# Designing a minibinder against an Aliarcobacter L,D-transpeptidase family protein

## The starting design and its footprint

The starting design was an 89-residue minibinder that lay against an L,D-transpeptidase family protein from Aliarcobacter, touching it through three strands, a loop and helix 2. All structures and effects on binding described here were computed rather than measured, and may be mistaken.

Target sequence: MEKYLENKNVDYGFYETKEYVIVAQKNNKEMSVFAKNGDDFKKISKDNMIIGEKAGDKYLEGDKKTPEGSYDLVQKRTGLDQFYGPLALVTSYPNNFDQSLNKKGHGIWIHGMPLNGDRENYTQGCLALNNEKLKELEKNIDYKKTVLITSGDEFKKAKKKI

Starting design: METKVEKEIRRKLRKLLKEIAKEYGVEIKEPKFDIRVPEFESGKARLVNVYFPELNVSYEQILKRGNEEEAEKFLRVIAEDVVKKYKKR

Co-folded model of the target and the binder:
């Protein structure tokens, strides 16, 4: 039993069933990607993102907020309207925990920027990246083995106990 | 060795698993699971990870400190999903 607890990644929690962790920090609008490397996770990228117009955790359809929590990436979509860029990764919002809190809404994706023209520096709740960074992200992960962590607060490396 | 918080989560989750297994008519003999709640500097929230090696499933969630109702709901969601998975075996 305790053998499973030894030498585990502690930077952003413990993920026995995941190969990749995406940490979306809403406070500084940064998305960091970590890949499993032995018993630890190593940061492989950090990019700016844009998020929902309104701060705070999402509870209602149309509230323009990006959800805070832990999510799977359940689908990759292509052939989208040009506004969304080259692809989207569909999150599991609202997951079972969100539903237990009566959270509403749908269609929260990680996606890109318009292929034609510009956009505002906020979304309706999705997480948007530069298109080249999004393509690199999709190429460098297996979304089916990835957890997305979104937080309104800064995560810091946990201190090791001596 | 588990922290005080991890021990409390373990106690609550064991109670919920037993309660819900009885509700669903499922016999589960001492399900094995690992709990981690890393110590973060933030002070506002913590990440809770629970892993069930027999099922090879994990559950993770950011929970606000001091919100017992939120924590209870998360653990209940875990327990229900786990009991359903054991029922299908």
């Amino acid at each position: 039993m305790e053998k499973y607890l030894e030498n585990k990644n502690v930077d952003y929690g413990f993920y026995e069933t995941k190969e990749y962790v995406i940490v979306a920090q809403k406070n500084n609008k940064e998305m960091s990607v970590f890949a499993k490397n032995g018993d630890d996770f190593k940061k492989i990228s950090k990019d700016n993102m844009i998020i929902g117009e309104k701060a705070g955790d999402k509870y209602l359809e149309g509230d323009k907020k990006t959800p805070e929590g832990s999510y799977d990436l359940v689908q990759k979509r292509t052939g989208l309207d040009q506004f969304y860029g080259p692809l989207a990764l569909v999150t599991s919002y609202p997951n079972n925990f969100d539903q237990s809190l009566n959270k509403k809404g749908h269609g929260i994706w990680i996606h890109g920027m318009p292929l034609n023209g510009d956009r505002e520096n906020y979304t309706q709740g999705c997480l948007a990246l530069n298109n080249e960074k999004l393509k690199e992200l999709e190429k460098n992960i297996d979304y089916k083995k990835t957890v997305l962590i979104t937080s309104g607060d800064e995560f810091k490396k946990a201190k090791k106990k001596i | 060795m588990e922290t005080k918080v991890e021990k409390e989560i373990r106690r609550k989750l064991r109670k919920l698993l037993k309660e819900i297994a009885k509700e669903y008519g499922v016999e589960i003999k001492e399900p094995k699971f690992d709990i981690r709640v890393p110590e973060f500097e933030s002070g506002k929230a913590r990440l809770v990870n629970v892993y069930f090696p027999e099922l090879n499933v994990s559950y993770e969630q950011i929970l606000k400190r001091g919100n017992e109702e939120e924590a209870e709901k998360f653990l209940r969601v875990i327990a229900e999903d786990v009991v359903k998975k054991y029922k299908k075996r």

The binder's R36, P38, N49, Y51, S58 and E60 met the target's F14–T17 loop. Its Q61, L63, E70 and F74 surrounded F97 on a target helix, while its F40 and K44 reached the target's D153–F155 segment. Each candidate was made by mutating the best design so far.

## The sheet, the loop and helix 2

The first candidate combined Y51R and P53V. Y51 had rested against the target's E16 and T17, and P53 had grazed its Y4. The pair was a predicted loss for binding. Neither new residue held a lasting contact, and the binder moved, losing the hydrogen bond from S58 to target T17. Removing the aromatic ring may have loosened this edge, although the two mutations could not be separated.

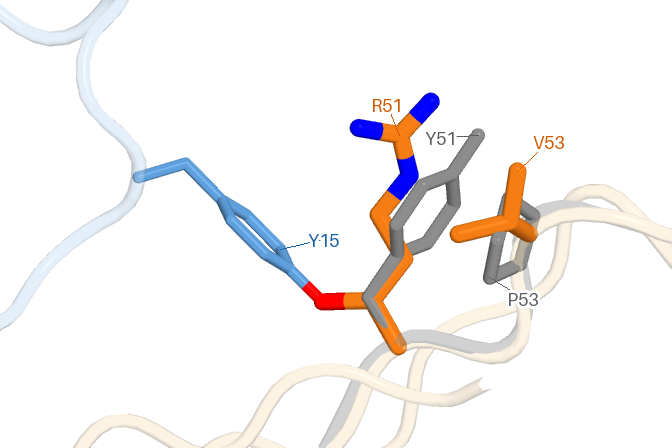
Y51R and P53V near target Y15, with the old binder superposed on the new pose; old side chains are gray, new ones orange and target residues blue. Dashes in these pictures mark polar contacts in a single prediction; a bond that most other predictions lack is treated as absent in the text.

Next came S42T with L63F, where S42 had skimmed the target's E154 and L63 had leaned on its F97. With both in the sequence, expected affinity was lower. T42 touched target E154 and F155, and F63 stayed on F97, but the binder's E70 left F97 for L101. The larger ring may have crowded its neighbours, though T42 could also have contributed.

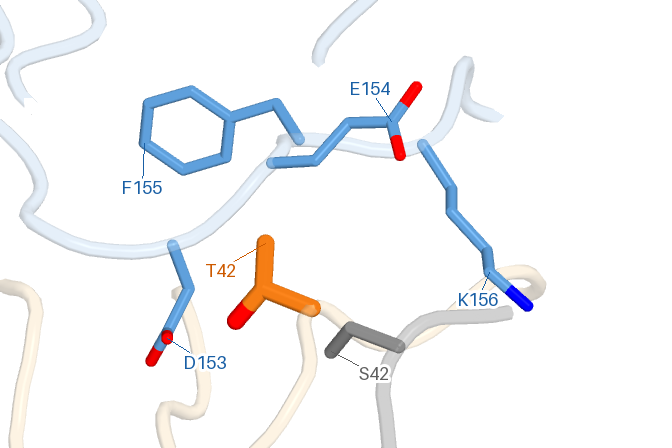
S42T beside target residues D153 to K156.

R36W was then paired with K73M. R36 had lain on the target's F14 and formed a salt bridge with its E16, while K73 had touched its L101. The computed effect on binding, judged against the best design so far, was a reduction. The binder repositioned, with W36 meeting target V10, G13, Y15 and A158–K161, and M73 meeting S100. The tryptophan's broad contact evidently did not compensate for whatever the pair had disturbed.

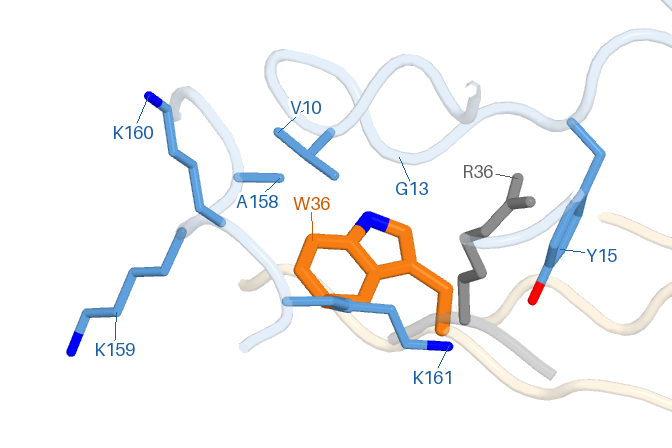
R36W with target V10, G13, Y15 and A158 to K161.

Q61K, tested alone, altered a strand 3 glutamine that had rested on the target's F97. The prediction flagged a large affinity loss, and no reliable binding arrangement emerged. A longer, positively charged side chain may have been hard to accommodate beside that hydrophobic ring.

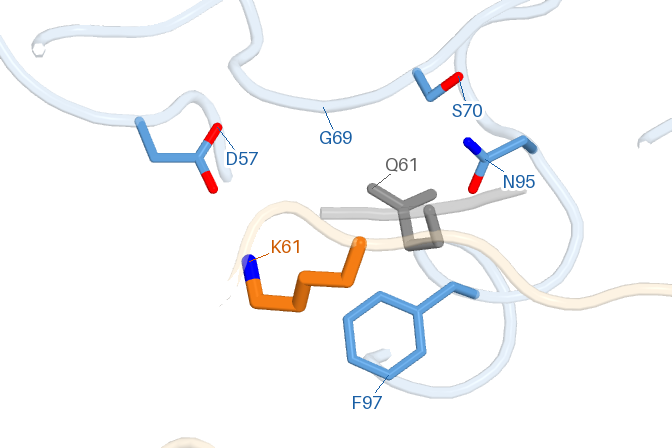
Q61K with target D57, G69, S70, N95 and F97.

P53S and K73P revisited the residues beside the target's Y4 and L101, respectively. Weaker binding was computed for this candidate. S53 found no stable partner, P73 only brushed target F97, and the binder's E70 lost that ring as the pose changed. Proline lacks the backbone NH needed for helical hydrogen bonding, so distortion of helix 2 was a plausible, unisolated cause.

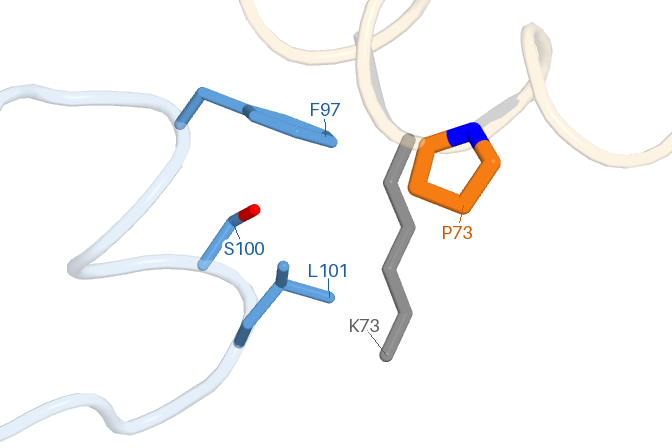
K73P with target F97, S100 and L101.

## Around the target's aromatic residues

R36E reversed the charge of the arginine that had contacted the target's F14 and E16. Carrying it, the binder formed a modelled interaction that roughly matched that of the best design so far. In an altered pose, E36 lay against target F14 and Y15. The salt bridge therefore seemed dispensable, and its loss alone was unlikely to explain the earlier R36W candidate.

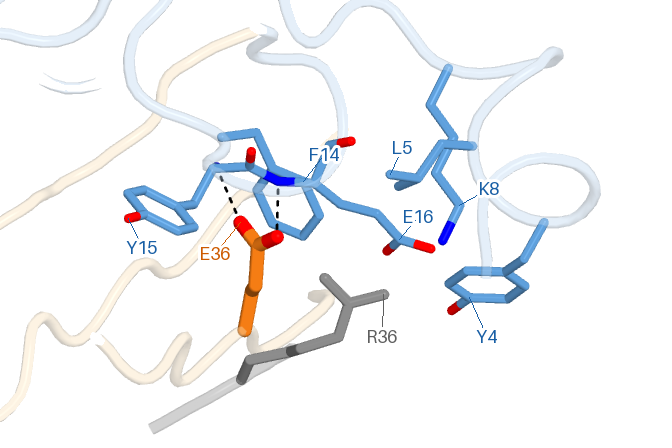
R36E with target Y4, L5, K8 and F14 to E16.

L47I changed a strand 2 leucine that had only lightly touched the target's Y12, G13 and Y15. By prediction, it made little difference to binding. I47 reached target F14 and F155, while the binder's N49 lost its hydrogen bond to the F14 backbone. Gains and losses may have cancelled.

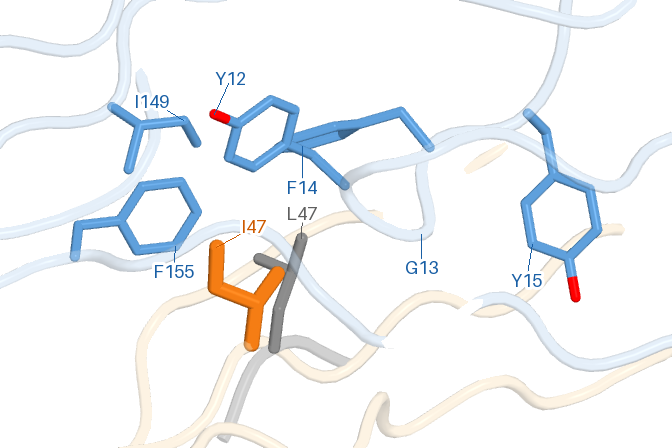
L47I with target Y12 to Y15, I149 and F155.

F74I replaced the helix 2 ring that had sat against the target's F97. With isoleucine there, expected affinity was much lower. I74 still touched F97, but the binder shifted, and its Y51 and S58 lost contacts with target E16 and T17. The broad aromatic surface probably helped seat the whole binder in a way that a smaller, branched side chain could not.

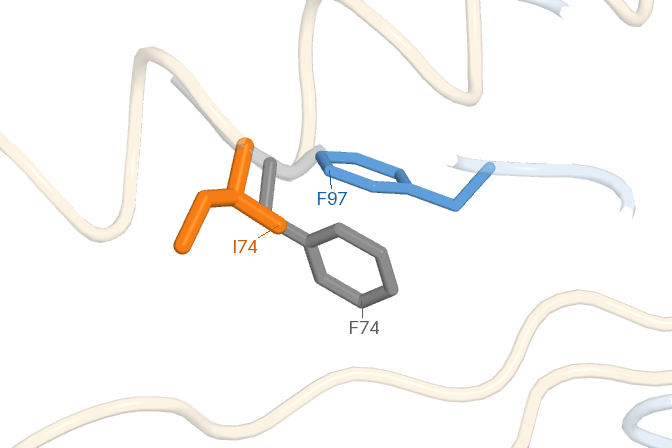
F74I and target F97, with the old binder superposed on the new pose.

L47H returned to the leucine at the fringe of the target's Y12, G13 and Y15. Its computed effect was about neutral. H47 hydrogen-bonded to the target's Y12 backbone and touched F14 and F155, and binder residues 34 and 35 gained backbone bonds to target Y15. Contacts from the binder's K44, N49 and Y51 were lost, again suggesting an even exchange. None of the mutations up to this point was kept.

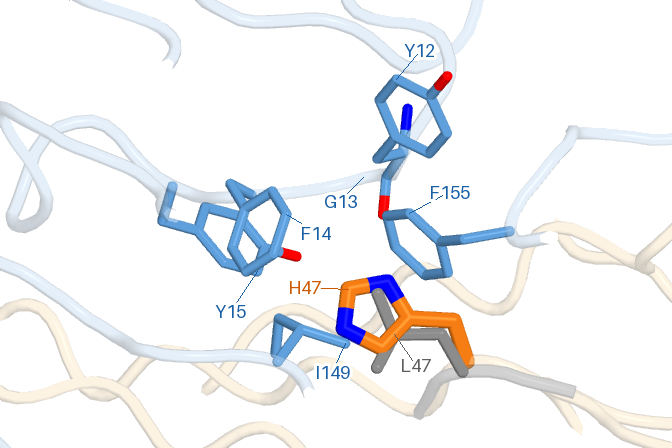
L47H with target Y12 to Y15, I149 and F155.

## Strand 3 and the flanking contacts

S58E lengthened a serine that had hydrogen-bonded to the target's T17. The prediction pointed to a large affinity gain, and this candidate became the best design so far. E58 lay along target Y15, E16 and T17, retaining a bond to T17 and adding hydrogen bonds to the backbone of E16 and T17. The binder's E60 also gained hydrogen bonds to target Y15 and S70. Glutamate probably reached backbone NH groups that serine could not, which would explain why an acid suited a site beside the acidic E16.

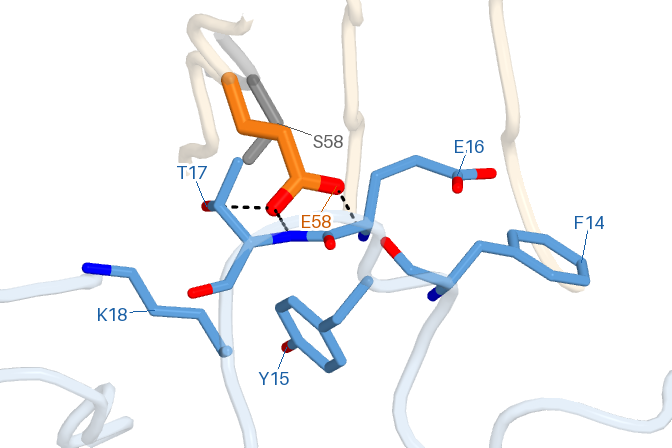
S58E beside target residues F14 to K18.

On this background, E41K was combined with Q61N. E41 had touched the target's K156 and paired with it backbone to backbone, while Q61 had rested on its F97 and hydrogen-bonded to its S70 backbone. Much weaker binding was computed, with no dependable placement of the binder, and the pair was discarded. Asparagine may have been too short to serve both partners, but this candidate alone could not assign the cause.

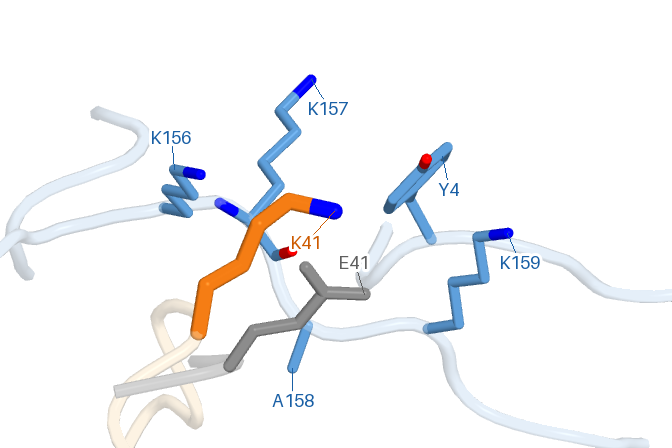
E41K with target Y4 and K156 to K159, with the variant superposed on the earlier design's pose.

E41K was tried again, now with V77I. E41 had paired with the target's K156, and V77 had touched its N96. The modelled interaction was stronger than that of the best design so far, and both mutations were carried forward. As the pose adjusted, K41 formed a backbone hydrogen bond and a salt bridge with target E154, and the binder's E39 took over the pairing with K156. I77 reached target F97 as well as N96. Either the loop's new register or the added hydrophobic contact could have supplied the gain. Since K41 was accommodated here, Q61N became the likelier cause of the preceding loss.

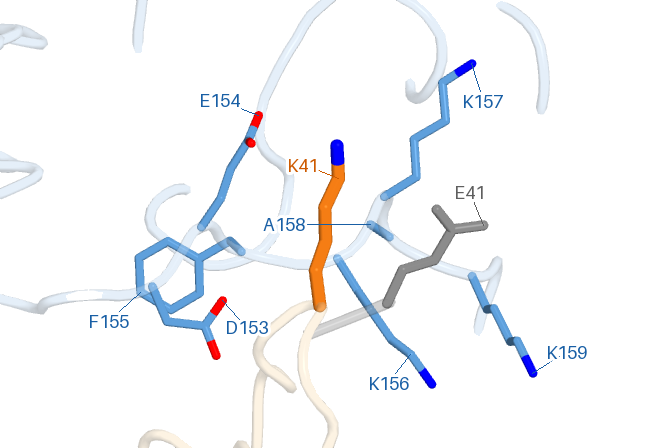
E41K beside target residues D153 to K159.

## The binding loop and the N-terminal region

E39Y and S42A both altered that loop. E39 had been paired with the backbone of the target's K156, and S42 had hydrogen-bonded to its D153. Together they were a predicted setback for binding and were not retained. Y39 moved to target A158 and K160, A42 touched F155, and the binder's F40 lost target S151 and D153. The loop appeared to have slipped out of register, perhaps through loss of the serine hydroxyl, the tyrosine's bulk, or both.

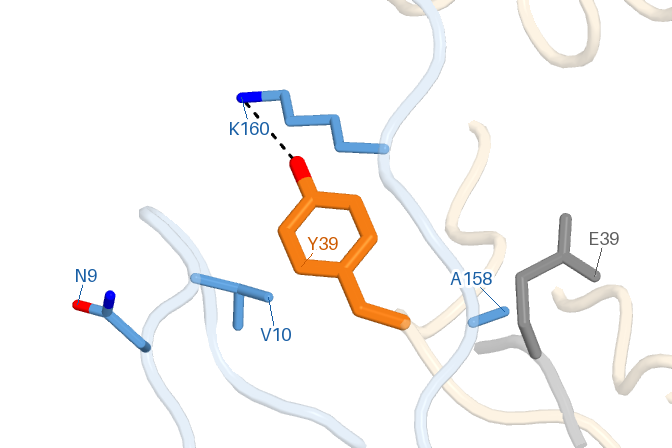
E39Y with target N9, V10, A158 and K160, with the old binder superposed on the new pose.

D34E extended a strand 1 residue that by then had no persistent contact with the target. Expected affinity fell sharply, and no credible bound pose was obtained. The contacts did not explain why so conservative a mutation mattered.

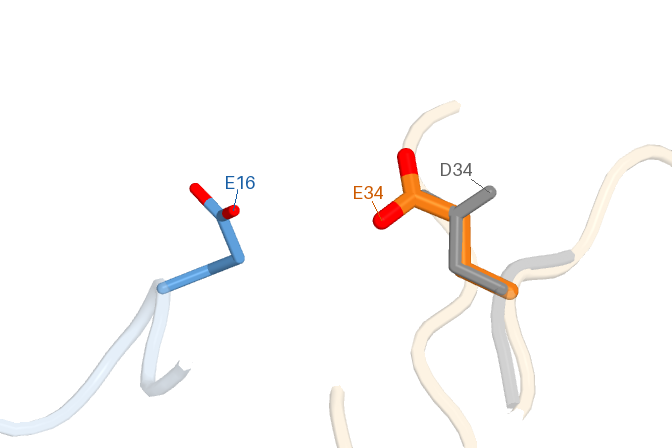
D34E and target E16, with the variant superposed on the earlier design's pose.

P38I replaced the proline that had nestled against the target's F14 and F155. The computed effect was a severe reduction in binding, and the complex could not be modelled with confidence. Because isoleucine is also hydrophobic, proline's compact shape and its restraint of the loop backbone were probably what counted.

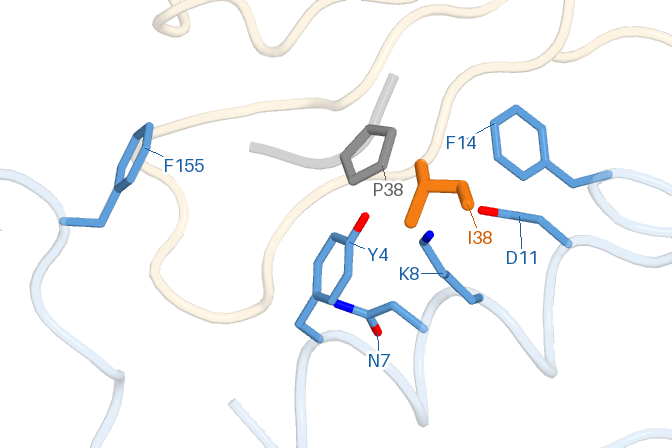
P38I with target Y4, N7, K8, D11, F14 and F155.

E6P changed a helix 1 residue that had made no regular contact with the target. A large affinity loss was predicted. P6 touched target Y4, but the binder shifted, its P38 leaving target F14 and F155 and its E39 losing the backbone bond to K156. Proline may have disturbed the helix and, through it, the seating of the loop.

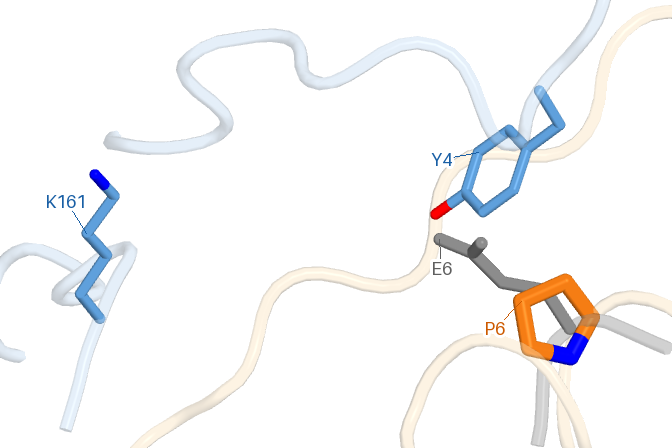
E6P with target Y4 and K161.

## The interface as a whole

The best design overall carried E41K, S58E and V77I. Its predicted binding was far stronger than that of the starting design, and its interface was modelled with confidence.

Final design: METKVEKEIRRKLRKLLKEIAKEYGVEIKEPKFDIRVPEFKSGKARLVNVYFPELNVEYEQILKRGNEEEAEKFLRIIAEDVVKKYKKR

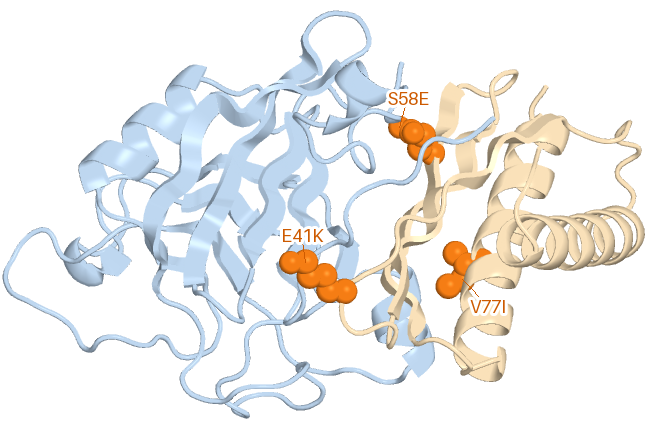
The whole final complex, with the target pale blue, the binder pale orange and side chains that differ from the start as orange spheres.

The predictions favored a binder that held three parts of the target together. At the target's Y15–T17 loop, they favored a long hydrogen-bond acceptor at binder position 58, the one improvement traced to a single mutation, flanked by Y51 and E60. Around the target's F97, they favored an aromatic ring at binder position 74 and a glutamine at 61 that also reached the target's S70 backbone, with leucine at 63 and isoleucine at 77 completing the patch. Along the target's D153–K156, they favored a loop paired backbone to backbone, with P38 against target F14 and F155, F40 lying along the segment, K41 opposite E154 and S42 bonded to D153. The support for K41 and I77 applied only to the pair.

Binder position 47 tolerated isoleucine or histidine, and position 36 tolerated charge reversal, with no predicted benefit. The predictions argued against replacing P38, Q61 or F74, lengthening D34, or placing proline in the helices, and gave no reason to add contacts at the expense of the seating of these three regions.